The target is a GST N-terminal domain-containing protein.

Target sequence: MLELYHFESCPYCQKVRNKLEELDVSYVSHPSLQGSRNRERAKKLTAEVQFPLLVDTDRNVVMIESDDICKYLEEHYGKRKS

Starting nanobody, numbered sequentially along the chain: QVQLVESGGGLVQAGGSLRLSCAASGFTGDILRMAWYRQAPGKEREWVAAIIVKNGETRYADSVKGRFTISRDNAKNTVYLQMNSLKPEDTAVYYCNVLGRESKRYGRLYWGQGTQVTVSA

Co-folded model of the target and the binder:
Amino acid sequence: MLELYHFESCPYCQKVRNKLEELDVSYVSHPSLQGSRNRERAKKLTAEVQFPLLVDTDRNVVMIESDDICKYLEEHYGKRKS
Amino acid sequence: QVQLVESGGGLVQAGGSLRLSCAASGFTGDILRMAWYRQAPGKEREWVAAIIVKNGETRYADSVKGRFTISRDNAKNTVYLQMNSLKPEDTAVYYCNVLGRESKRYGRLYWGQGTQVTVSA
């Protein structure tokens, strides 16, 4: 399961959302505005609270940095091999 | 290979204390955060406490604030949970959870096998 902690006005979050759309990948959206329950959830998962934050629960991966996240998504979700 | 070994669980009367330990080994990259979770029978696993390795910052669930203290030993890659004023509601399997740097780009979460804590009335 891919989970994205993000907020609408965040340009770096938009980069990741665009990548997910490009790759046709489904994910759980966690809107994480300041003061939200999802921001508090993100704080429990990571050392550094920064958005976008991607969690891949199938691989137990936690990531920040939009460019790194986009590259990860390309590597693991870009083309499906059967 | 990464290993997380919890110890220190057991049976204790309400009001008592236990100290849990989690020894971490086999990490090739930096350990970024160490944390404790717990799971009572029939319930979902819940976060309890965390410590951020870089700056030593600690965080606690509201249900344990003032009773539990998370700490770690830099020299041994070991995290501790000091549990005081224990209540029957604290009965659970306690799991160590560690965020380690896997590559330049991402971290990976690792889980221990768990240690049982039972608090009798």

All structures and binding effects here were computed rather than measured, so they may be mistaken.

Round 1 tried R33→D + G107→N, and predicted binding fell sharply relative to the parent (the best design so far, here the starting one). R33, in CDR1, had hydrogen-bonded to the backbone of target K44 and rested against L45 and T46, while G107, in CDR3, had paired backbone to backbone with target V62. The variant could not be placed reliably on the target. A short, negative aspartate would be a poor partner for a backbone carbonyl, but either swap could have been responsible.

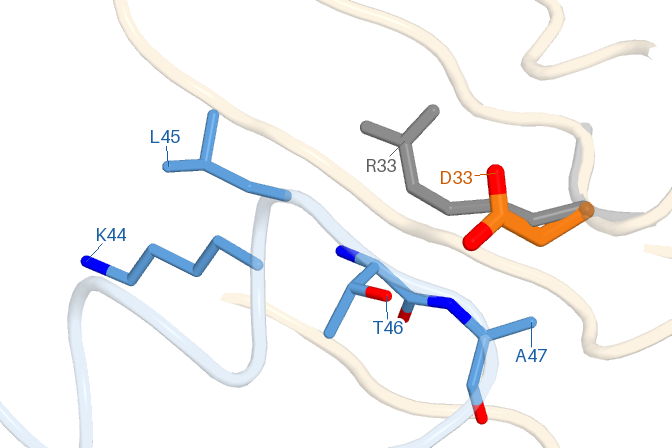
R33→D overlaid on the parent's pose near target K44, L45, T46 and A47, with the old side chain gray, the new one orange and target residues blue. These views use one predicted model apiece and draw its polar contacts as dashes; the text goes by what most predictions agree on, which may be fewer bonds.

In round 2, R59→G + Y106→L made the nanobody a poorer predicted binder than the parent. Binder R59, in CDR2, had hydrogen-bonded to the backbone of target K43, whereas glycine only grazed K44. In CDR3, leucine covered target V61 and M63 as tyrosine had. The lost hydrogen bond seemed the likelier cost, and extra packing by binder R105 and L109 did not make up the difference.

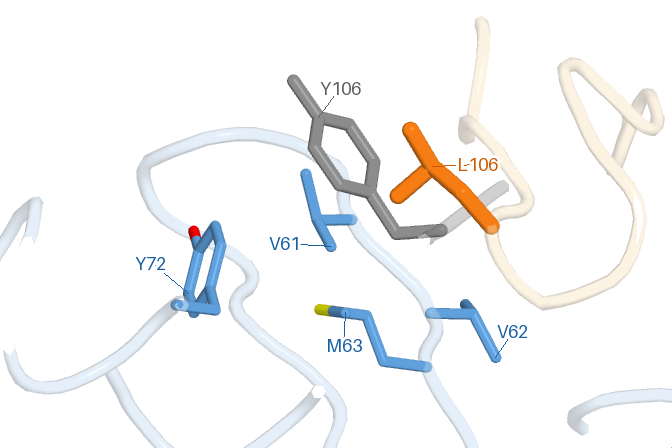
Y106→L beside target V61, V62, M63 and Y72.

With R105→S in place, the round 3 design was predicted to outperform the parent, and replaced it. This CDR3 arginine had leaned on target D68 and formed a salt bridge with E75. Serine gave up the bridge but hydrogen-bonded to D68, nestled against I64, E65 and D68, and made a backbone hydrogen bond with I64. That close fit was apparently worth more than the ion pair.

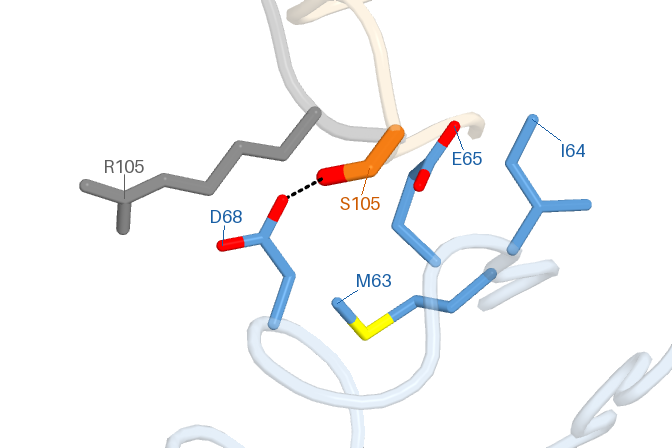
R105→S near target M63, I64, E65 and D68, with the old binder overlaid on the new pose.

Following L109→M in round 4, predicted binding was essentially unaltered, so the parent stayed. Both side chains at this CDR3 position lay against target V62, and the backbone hydrogen bond to N60 persisted. Methionine also reached target L45, to no clear benefit, suggesting that either hydrophobic residue would do.

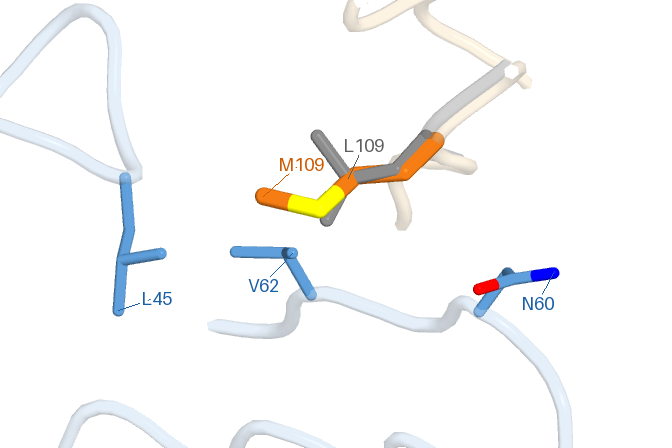
L109→M beside target L45, N60 and V62.

Round 5 combined I52→L + K54→R + S105→I + G107→F, giving a weaker predicted binder than the parent. In CDR2, position 52 still touched target A47, and position 54 had no lasting contact before or after. Phenylalanine kept the backbone bond to target V62 and added packing on V62 and I64. Isoleucine at 105, however, lost serine's hydrogen bonds to target I64 and D68, and binder R33 slipped off T46. Those lost polar contacts were a plausible cause, though no swap was isolated.

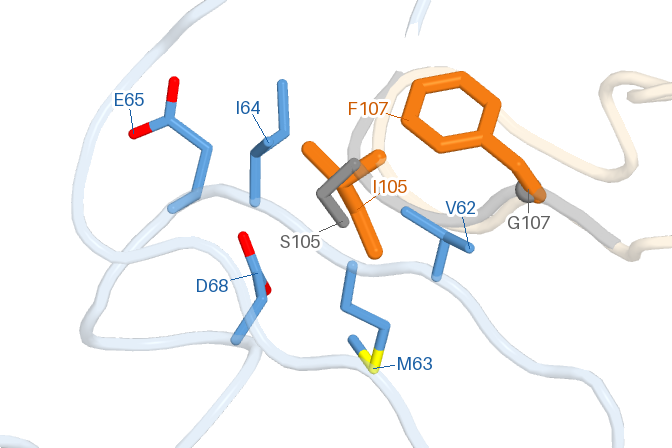
S105→I + G107→F along target V62, M63, I64, E65 and D68.

Carrying K54→S + S105→R + G107→S + R108→E, the round 6 design fell far short of the parent in the prediction. No trustworthy pose emerged, so there were no new contacts to compare. The swaps had removed the serine that bonded to target D68, altered the glycine paired with V62, and reversed the charge of the CDR3 arginine that bonded to the backbone of target R59. Which mattered most was unclear.

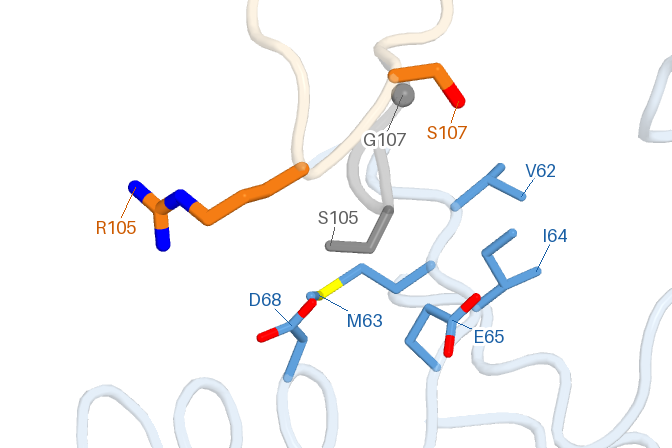
S105→R + G107→S overlaid on the parent's pose near target V62, M63, I64, E65 and D68.

After R108→I in round 7, predicted binding was enhanced, and this became the parent. Arginine had touched target N60 and hydrogen-bonded to the backbone of target R59. Isoleucine dropped that bond but packed against both N60 and V61. Branched hydrophobic residues suit extended backbones, and covering the valine on the target's strand probably paid better than the polar contact had.

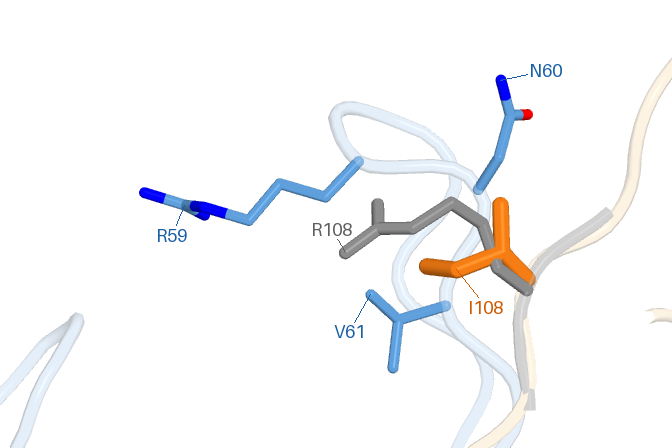
R108→I beside target R59, N60 and V61.

In round 8, L32→I + R33→Q + S105→R + Y106→R made a much poorer predicted binder than the parent. In CDR1, position 32 went from brushing target A47 to packing on E48, and glutamine bonded to the backbone of K44 and A47 rather than K44 and L45. Binder R101 gained a salt bridge with target E48. R105 kept the backbone bond to target I64 and formed a salt bridge with D68, while R106 lay on V61, M63 and Y72 as tyrosine had. The contacts did not explain the drop, although putting a charge on that largely nonpolar patch may have been costly.

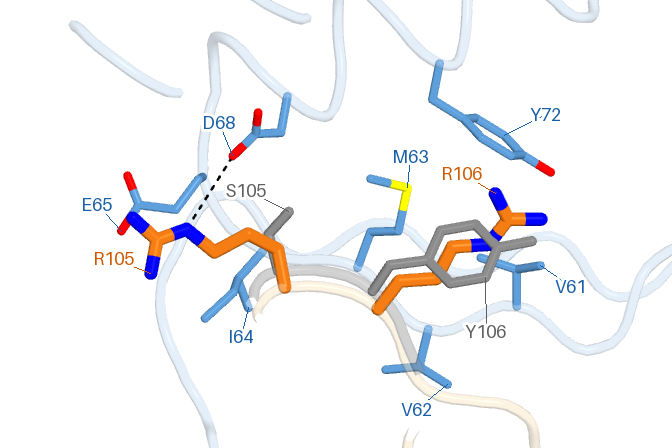
S105→R + Y106→R against target V61 through E65, D68 and Y72.

With L109→N, the round 9 design was predicted to underperform the parent badly. The backbone hydrogen bond to target N60 survived, but asparagine lost leucine's packing on V62, and binder R33 no longer rested on L45. A small polar amide presumably could not replace the hydrophobic cover over that valine.

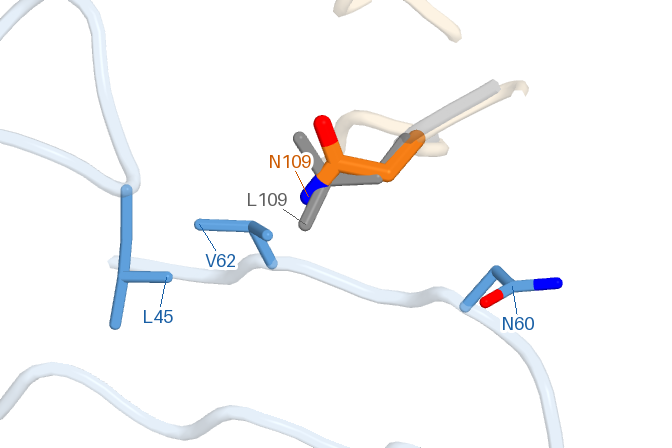
L109→N near target L45, N60 and V62.

Following G107→P in round 10, predicted binding was reduced. Position 107 still made a backbone hydrogen bond with target V62, but binder S105 lost its backbone bond to I64 and its packing on I64 and E65. Binder R59 picked up a bond to the backbone of target A47, which did not compensate. Proline is rigid and lacks a backbone NH, so it probably disturbed the way CDR3 lay along the target's strand.

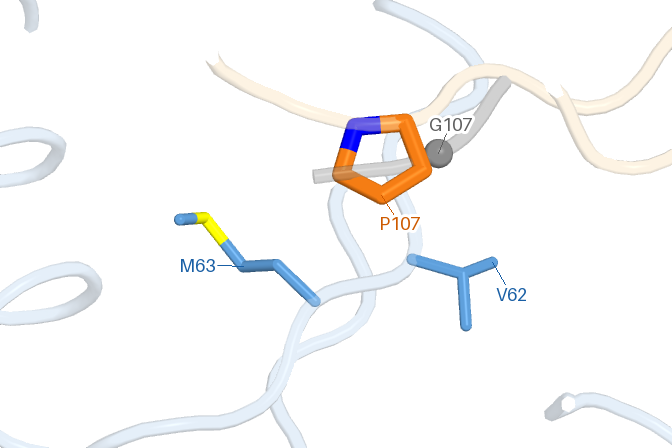
G107→P beside target V62 and M63.

Round 11 tested S105→D, which left the nanobody a weaker predicted binder than the parent. Aspartate still touched target D68, but it placed one negative charge beside another and lost serine's hydrogen bonds along with the packing on I64 and E65. Repulsion likely pushed this part of the loop out of its snug position.

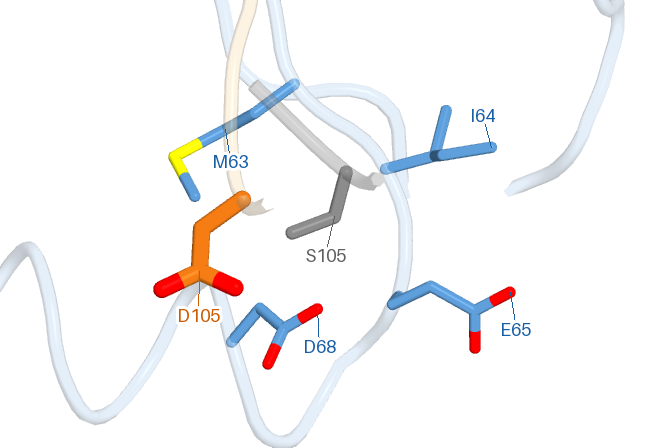
S105→D near target M63, I64, E65 and D68.

With L32→A + I52→L + I108→V + L109→K, the round 12 design trailed the parent in predicted binding. Positions 32 and 52 met target A47 much as before. Valine at 108 only skimmed target R59 and N60, giving up isoleucine's hold on V61. Lysine at 109 kept the bond to N60 and the contact with V62, but brought a charge to a hydrophobic spot. Either CDR3 swap could have accounted for the loss.

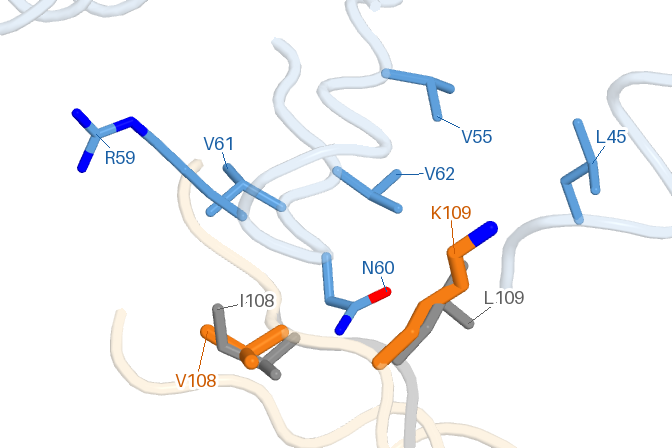
L109→K + I108→V near target L45, V55, R59, N60, V61 and V62.

After R33→A + R59→K + L99→F + Y106→M in round 13, predicted binding went down. Alanine lost the arginine's backbone bonds to target K44 and L45 and made no stable contact. Lysine at binder position 59 traded a hydrogen bond to the backbone of target K43 for a like-charge encounter with that residue. In CDR3, phenylalanine added target L45 to leucine's contacts with T46 and V62, while methionine held V61 and M63 but missed Y72. The lost hydrogen bonds and possible repulsion were the leading suspects.

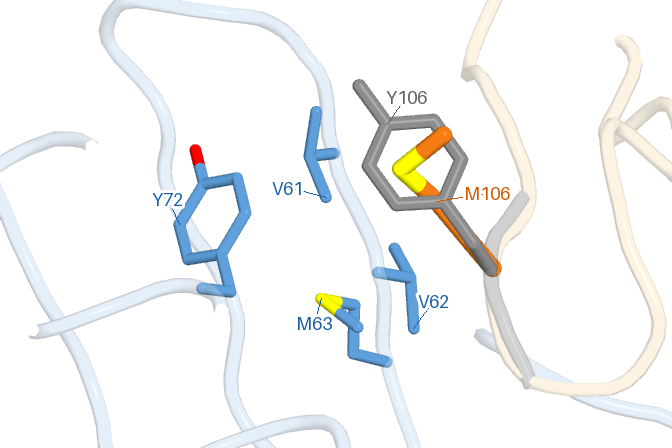
Y106→M beside target V61, V62, M63 and Y72.

In round 14, L109→R produced a far poorer predicted binder than the parent. Arginine kept both the backbone bond to target N60 and the packing on V62, so the contacts alone did not account for it. Taken with the asparagine and lysine variants, the result suggested that this site penalized polar groups even when they touched the valine.

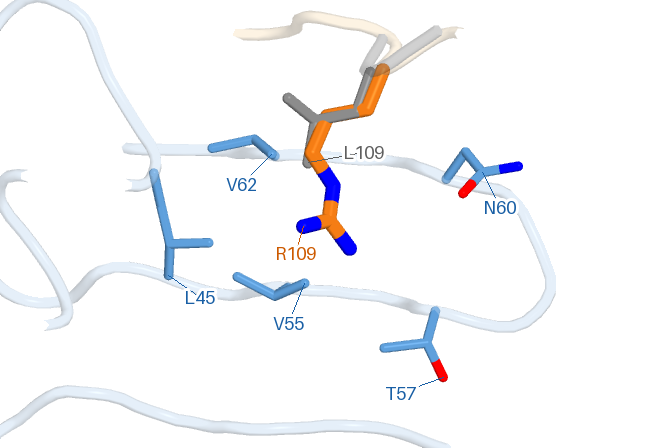
L109→R among target L45, V55, T57, N60 and V62.

With I52→T + Y106→M + G107→L + L109→M in place, the round 15 design was predicted to beat the parent, and all of these swaps were carried forward. Threonine still touched target A47, and M106 covered V61, M63 and Y72 as tyrosine had. Leucine at 107 kept the backbone bond to target V62 and added side-chain packing there. M109 held its bond to N60 and lay against N60 and V62, while binder I108 let go of N60. More hydrophobic cover along the strand may have helped, but no single swap could be credited, and L109→M alone had been neutral.

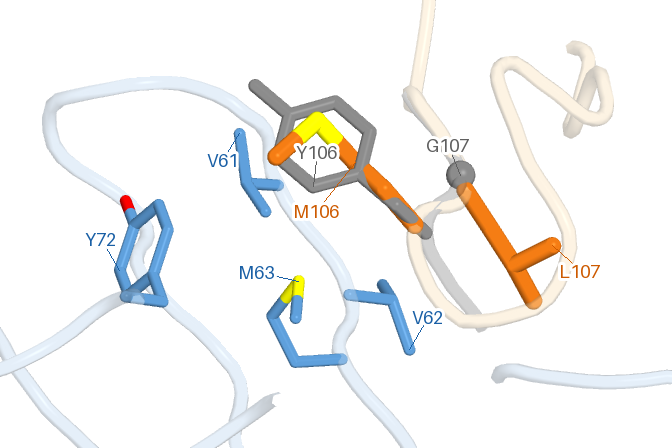
Y106→M + G107→L along target V61, V62, M63 and Y72.

Following L32→I + R33→Q in round 16, predicted binding improved, and the pair was kept. Isoleucine packed on target E48, where leucine had merely brushed A47. Glutamine hydrogen-bonded to the backbone of target L45 and A47 and rested on T46, replacing arginine's bonds to K44 and L45. Its amide can both donate and accept hydrogen bonds, which may suit this stretch of backbone. Binder R59 regained its bond to target K43, while L107 lost its packing on V62. The same pair had appeared in round 8, which pointed to the arginines at 105 and 106 as the trouble there, although the parents differed.

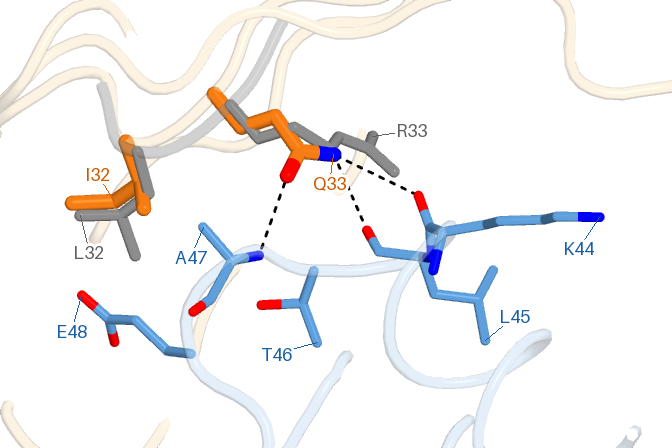
R33→Q + L32→I beside target K44, L45, T46, A47 and E48.

The round 16 design was the best overall, with a confidently modelled interface and far better predicted binding than the starting nanobody.

Final sequence: QVQLVESGGGLVQAGGSLRLSCAASGFTGDIIQMAWYRQAPGKEREWVAAITVKNGETRYADSVKGRFTISRDNAKNTVYLQMNSLKPEDTAVYYCNVLGRESKSMLIMYWGQGTQVTVSA

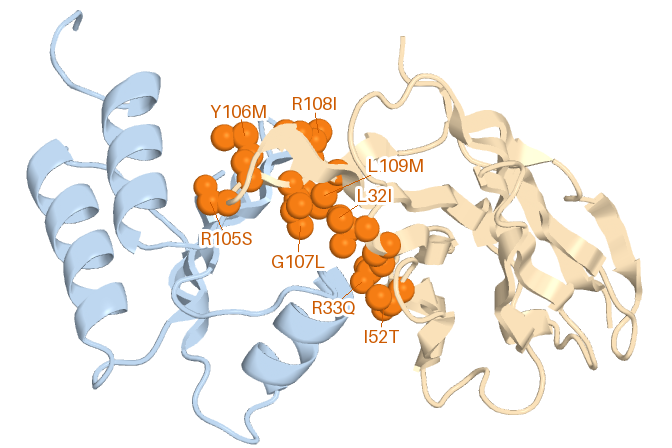
The whole final complex, with the target pale blue, the binder pale orange and side chains that differ from the start shown as orange spheres.

For this target, the predictions favored a CDR3 lying along residues N60 to I64, with backbone hydrogen bonds from binder positions 109, 107 and 105 to target N60, V62 and I64. They preferred a small, neutral serine at 105 beside target D68, followed by a hydrophobic run: methionine or tyrosine at 106 over target V61, M63 and Y72, leucine or glycine at 107, isoleucine at 108 on V61, and leucine or methionine at 109 on V62.

On the target's K43 to E48 stretch, the favored design reached the backbone with hydrogen-bonding side chains, binder Q33 and R59. Around them, binder W47 packed on target K44, L99 on T46, T52 on A47, and I32 and L107 on E48, which also formed a salt bridge with binder R101.

The predictions argued most clearly against polar or charged residues at 109, aspartate at 105 and proline at 107. On the weaker evidence of combined swaps, they also disfavored arginine at 106, shortening 108, and giving up the hydrogen bonds from 33 and 59.